A cysteine sits among phenylalanines, an isoleucine and a glutamate on the last helix of the target, an SMI1/KNR4 family protein from Bacteroidales. The site of interest combines that helix with a second one bearing both hydrophobic and charged side chains, and with residues near the N-terminus.

Target sequence: MITPIKKGQKVWWDAPIHEKTGEYDVLAVDHTRNMVRIGSEEETFETSPEYLTLTCPISEEDRQQVDKQKEHYRTLGKQGLELMRDIVSRFDDEEFSVEGYSVPVCDEDHDPCCVYGFSVKDGKLYASLDYDSGDIREVPVDSLRIGEIFDAFCELIENL

Starting binder, a helical minibinder of 64 residues: RRLRILLYFLKRLIEAMPKGAEELEKEWREIVKAAEEGSMSDEELRKRALELYEKIKEAAKKQQ

All complexes described here were modelled, and all binding outcomes are predictions from those models rather than measurements. At each step, a script made swaps in the binder and the variant was compared with the reference, the best design up to that point. The first reference was the starting binder, which could not be placed on the target with confidence.

For predicted binding, R2→V + Y8→D + Q64→N was harmful. The swaps removed a positive charge and an aromatic ring from helix 1 and shortened the C-terminal side chain. Neither design had a reliable placement, so no lost contact could be identified, and the starting binder was kept.

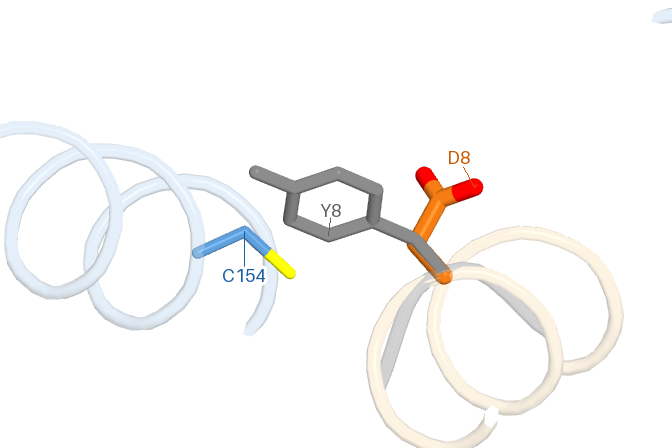
Y8→D near target C154, with the old binder overlaid on the new pose, the old side chain in gray, the new one in orange and target residues in blue. Only one of the repeated predictions is pictured each time, with dashes for its possible hydrogen bonds; some don't hold up in repeat predictions, and the text doesn't count them.

The next step evaluated F9→G + R12→A + K57→L, and the result was a looser predicted binder than the reference. Helix 1 lost two large side chains and helix 3 lost a charge. Glycine tends to destabilize helices, which may have contributed, but the binding mode remained unresolved.

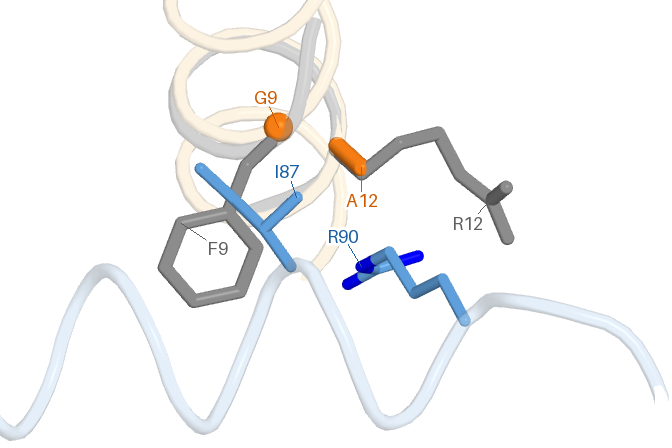
F9→G and R12→A with target I87 and R90, the old binder overlaid on the new pose.

The model output for R46→L + Y53→K was impaired binding. In effect, the pair moved a positive charge along helix 3 and exchanged an aromatic ring for an aliphatic group. With the docking still uncertain, contacts offered no explanation.

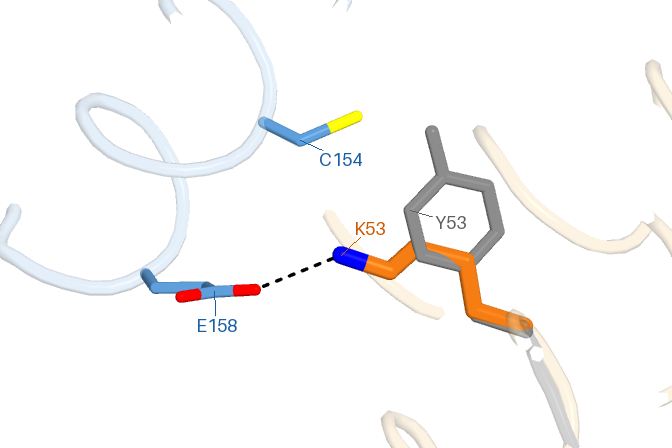
Y53→K with target C154 and E158, the old binder overlaid on the new pose.

When I5→V + R46→D was applied, expected binding went down. A hydrophobic side chain on helix 1 became smaller, and a charge on helix 3 was reversed. Both valine and aspartate are poorer helix formers than the residues they replaced, though no dependable complex was available to show what mattered.

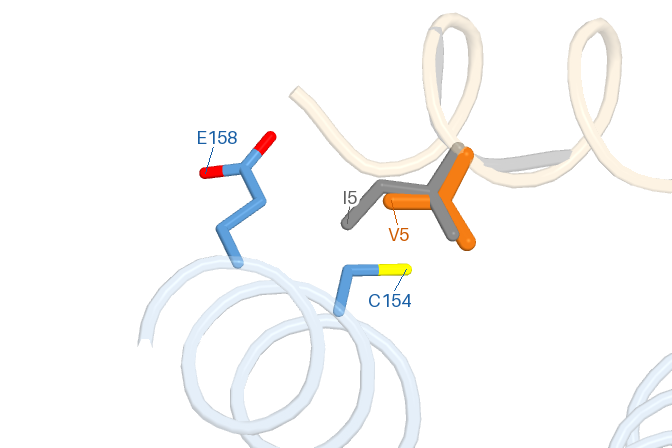
I5→V with target C154 and E158, the old binder overlaid on the new pose.

L6→M + F9→L + K57→E was detrimental to computed binding. The helix 1 swaps preserved hydrophobic character but removed a ring, while the helix 3 swap turned a base into an acid. Again the binder found no well-defined position on the target.

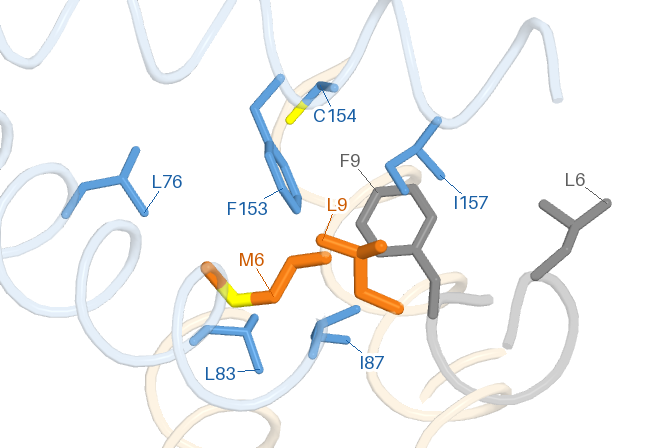
F9→L and L6→M with target L76, L83, I87, F153, C154 and I157.

With I5→R + D42→Y, the binder was predicted to hold the target more loosely than the reference did. A long, charged side chain replaced a hydrophobic one on helix 1, and a ring replaced an acid on helix 3. The placement was too doubtful to assign a cause.

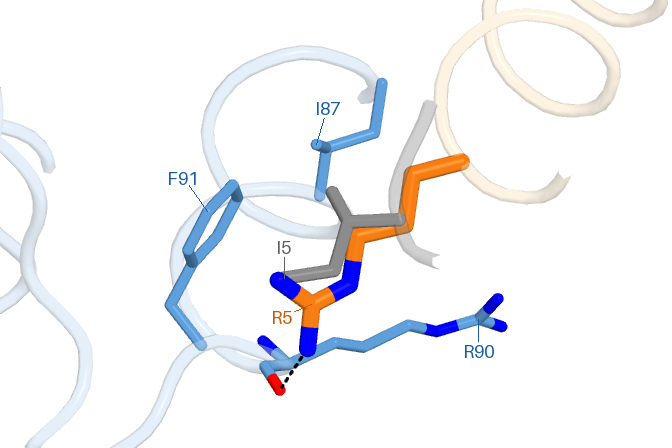
I5→R with target I87, R90 and F91.

Modelling of R46→L + Y53→K + Q64→E returned impaired binding. This step repeated the earlier helix 3 pair and added an acid at the C-terminus, which neither rescued the pair nor produced a trustworthy complex. The starting binder was still the reference.

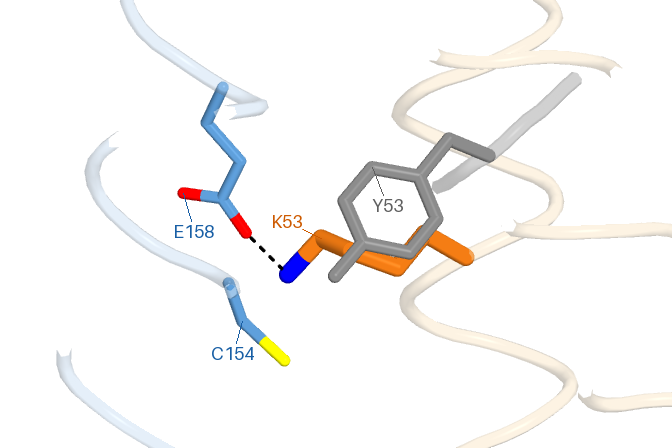
Y53→K with target C154 and E158.

On applying K61→R + K62→A, predicted binding went up, and the variant became the reference. The binder could now be placed on the target, yet neither new residue, near the end of helix 3, touched it consistently. Alanine favors helices and its introduction reduced the local positive charge, so the effect may have been indirect. Direct contacts did not account for it.

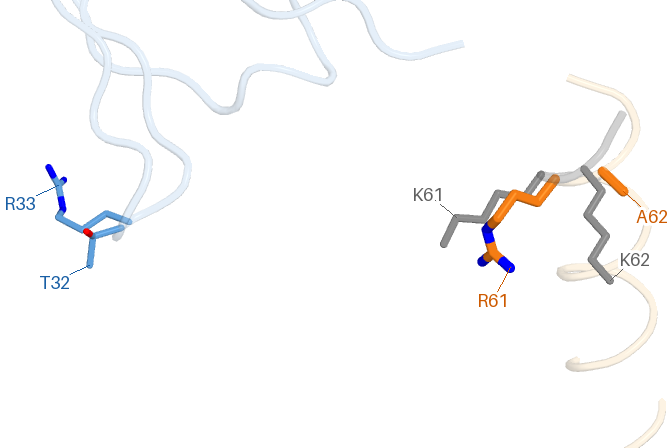
K61→R and K62→A with target T32 and R33.

For modelled binding, Y53→L + E54→K was highly beneficial, and both swaps were carried forward. On helix 3, L53 rested against target E158 as the tyrosine had, while position 54 made no lasting contact before or after. The new contacts arose elsewhere: binder F9 and L13 met target L83, and binder L50 reached E158. The smaller leucine may have let both helices settle closer while still covering the nonpolar stem of the glutamate, although its contribution could not be separated from that of K54.

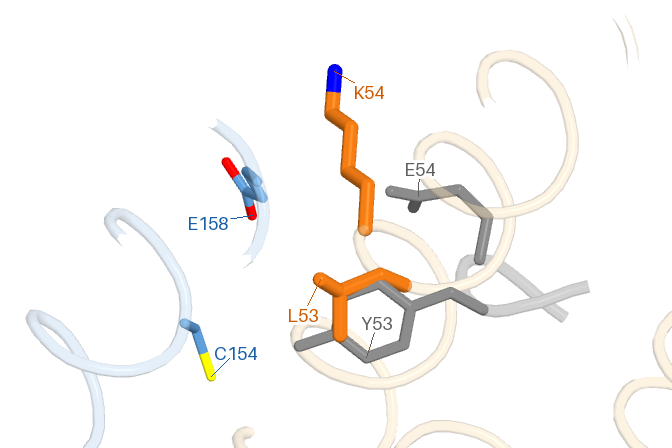
Y53→L and E54→K with target C154 and E158.

Evaluation of L13→H + Q64→V gave a far looser predicted binder than the reference. On helix 1, L13 had lain against target L83, whereas the histidine touched F150 instead. At the C-terminus, valine lost the contact that Q64 had made with target N34, and binder R61 came close to the like charge of target R33. A polar ring among hydrophobic residues, a released tail and charge repulsion were all plausible costs. The variant was discarded.

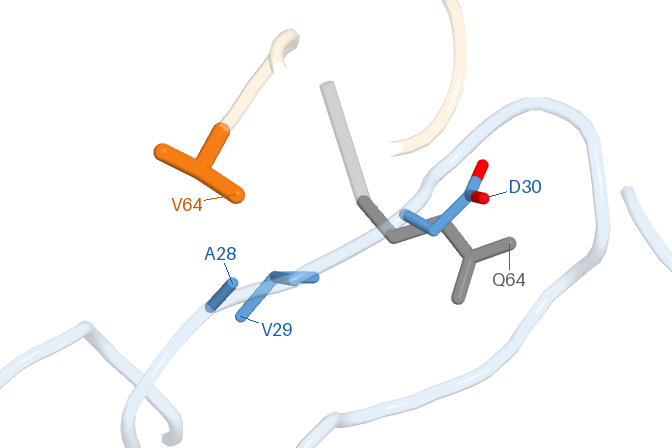
Q64→V with target A28, V29 and D30, the old binder overlaid on the new pose.

The model output for L50→F + Q63→D was severely impaired binding. In the reference, L50 leaned on target E158 and Q63 only grazed target M1, but the variant could no longer be docked reliably. The phenyl ring may have been too bulky for the space beside E158, and aspartate may have weakened the end of helix 3.

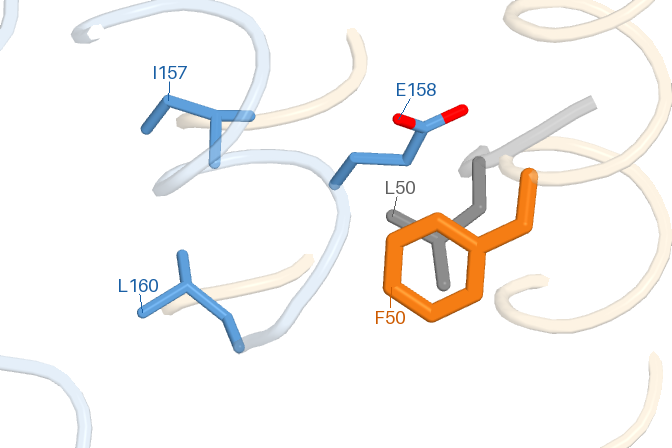
L50→F with target I157, E158 and L160.

When R2→E + Y8→L + R12→N was introduced, expected binding fell sharply and the binding mode became uncertain. All three helix 1 residues had engaged the target. R2 lay against L160, Y8 hydrogen-bonded to D86 and R90 while contacting them and I87, and R12 touched L83 and formed a salt bridge with D86. Leucine has no hydroxyl for those hydrogen bonds, and asparagine is short and uncharged, so the loss of the polar network around D86 was a likely cause.

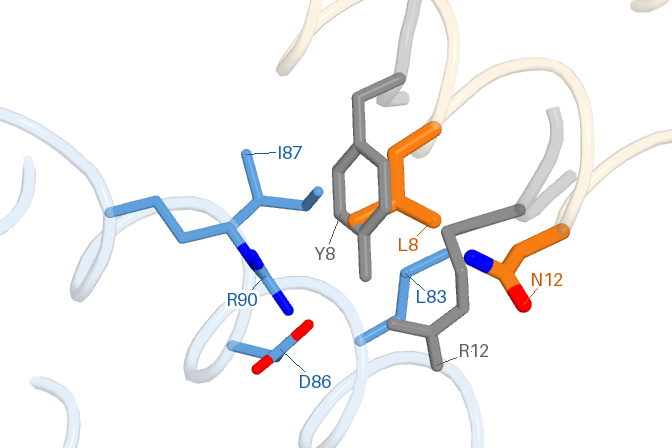
Y8→L and R12→N with target L83, D86, I87 and R90.

L13→D + Q64→Y was very harmful to predicted binding and left no well-defined complex. The contacts at stake were again binder L13 with target L83 and binder Q64 with target N34. Like histidine before it, aspartate put a polar group on a hydrophobic surface, which suggested that position 13 needed to stay nonpolar. However, Q64 was replaced on both occasions and could have shared the responsibility.

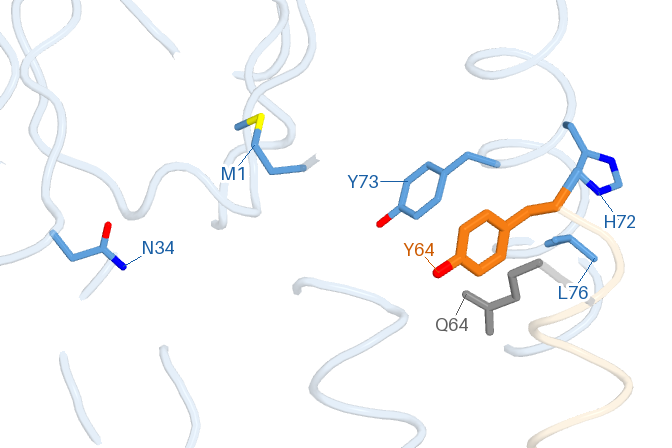
Q64→Y with target M1, N34, H72, Y73 and L76.

R2→W + L53→M + R61→H yielded a much looser binder than the reference in the calculations. W2 kept the contact with target L160, M53 touched C154 as well as E158, and binder I5 gained a contact with target R90. H61, however, lost the contact that the arginine had made with target R33. That loss, or the greater flexibility of methionine, may have mattered, but the contacts explained the size of the drop poorly. The variant was set aside despite its added packing.

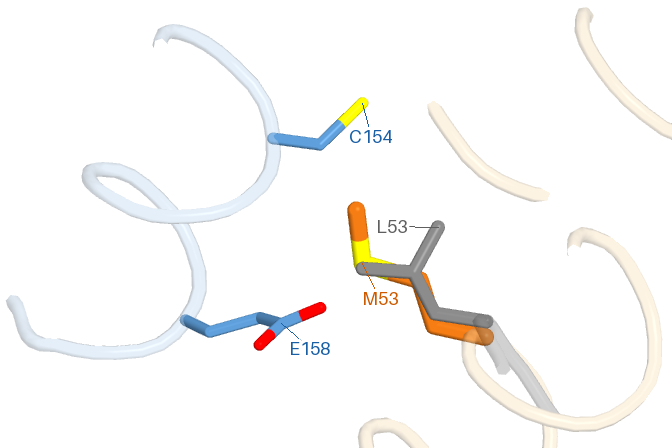
L53→M with target C154 and E158.

The model output for R4→E + A16→Q + D42→E was improved binding, and this variant became the reference. Position 4 on helix 1 and position 42 on helix 3 had no persistent target contact in either design. A16 had none either, but glutamine reached far enough to hydrogen-bond to the backbone of target Q79 and lie against L83. This extension of the helix 1 interface was the most direct explanation, although the other swaps could have helped through charge or helix stability.

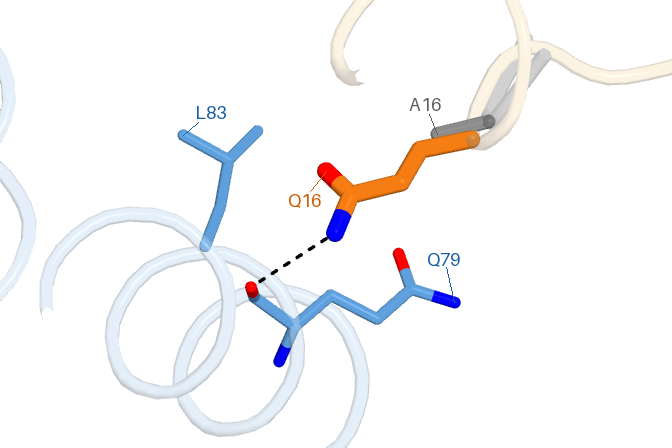
A16→Q with target Q79 and L83.

With F9→H + Q16→H applied, predicted binding dropped steeply, and the variant had no dependable placement. Binder F9 had occupied a hydrophobic pocket formed by target L83, I87, F150, F153, C154 and I157. Histidine is smaller and more polar, and probably filled it poorly. The second histidine may also have been unable to reproduce the hydrogen bond from Q16 to the backbone of target Q79. The reference was retained.

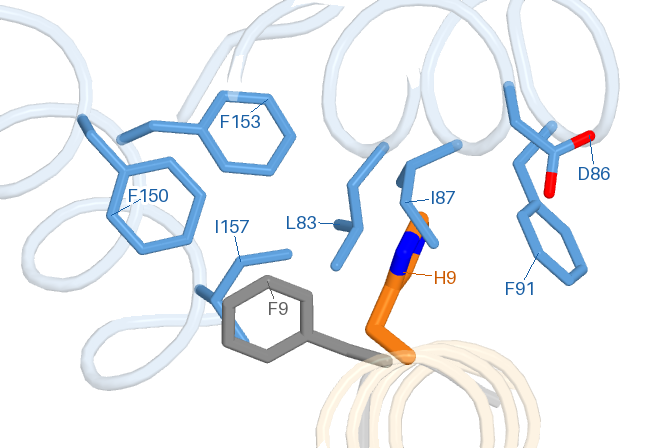
F9→H with target L83, D86, I87, F91, F150, F153 and I157, the variant overlaid on the earlier design's pose.

The best design overall carried R4→E + A16→Q + D42→E + Y53→L + E54→K + K61→R + K62→A. Its predicted binding was far better than that of the starting binder, and its interface was modelled with confidence.

Final sequence: RRLEILLYFLKRLIEQMPKGAEELEKEWREIVKAAEEGSMSEEELRKRALELLKKIKEAARAQQ

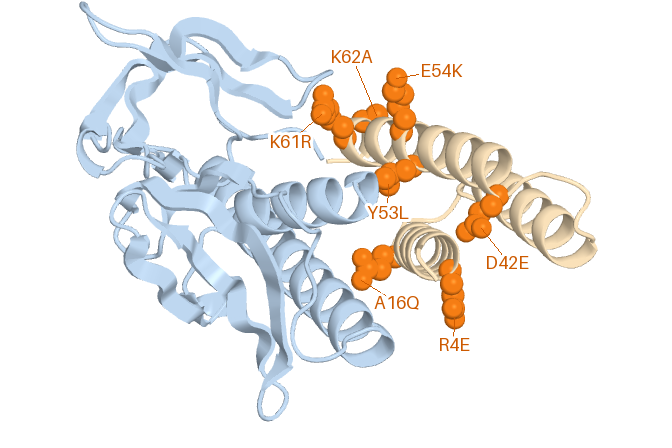
The whole final complex, with the target in pale blue, the binder in pale orange and side chains that differ from the start as orange spheres.

Because swaps were always made in groups, the preferences at individual positions remain inferences. The predictions favored a hydrophobic face on binder helix 1, with phenylalanine at 9 in the pocket beside target C154, leucine at 13 against L83 and F150, and isoleucine at 5 against F91, F96 and L160. Along its edge they favored long side chains with polar tips: tyrosine at 8 for target D86 and R90, arginine at 12 for D86, glutamine at 16 for the Q79 backbone, and arginine at 2 lying against L160.

On helix 3, the favored arrangement surrounded target E158. Binder leucines at 50 and 53 rested against it, K57 formed a salt bridge with it while touching C154, and R46 hydrogen-bonded to the backbone of E158 and L160. At the binder's C-terminus, R61 lay against target R33, the backbones of Q63 and Q64 hydrogen-bonded to that of target M1, and Q64 also bonded to N34.

The predictions argued against polar or smaller residues at binder positions 5, 9 and 13, rings at 50 and 53, acids at 46 and 57, and removal of the groups that pair with target D86. They favored a well-fitted hydrophobic center bordered by hydrogen bonds and salt bridges.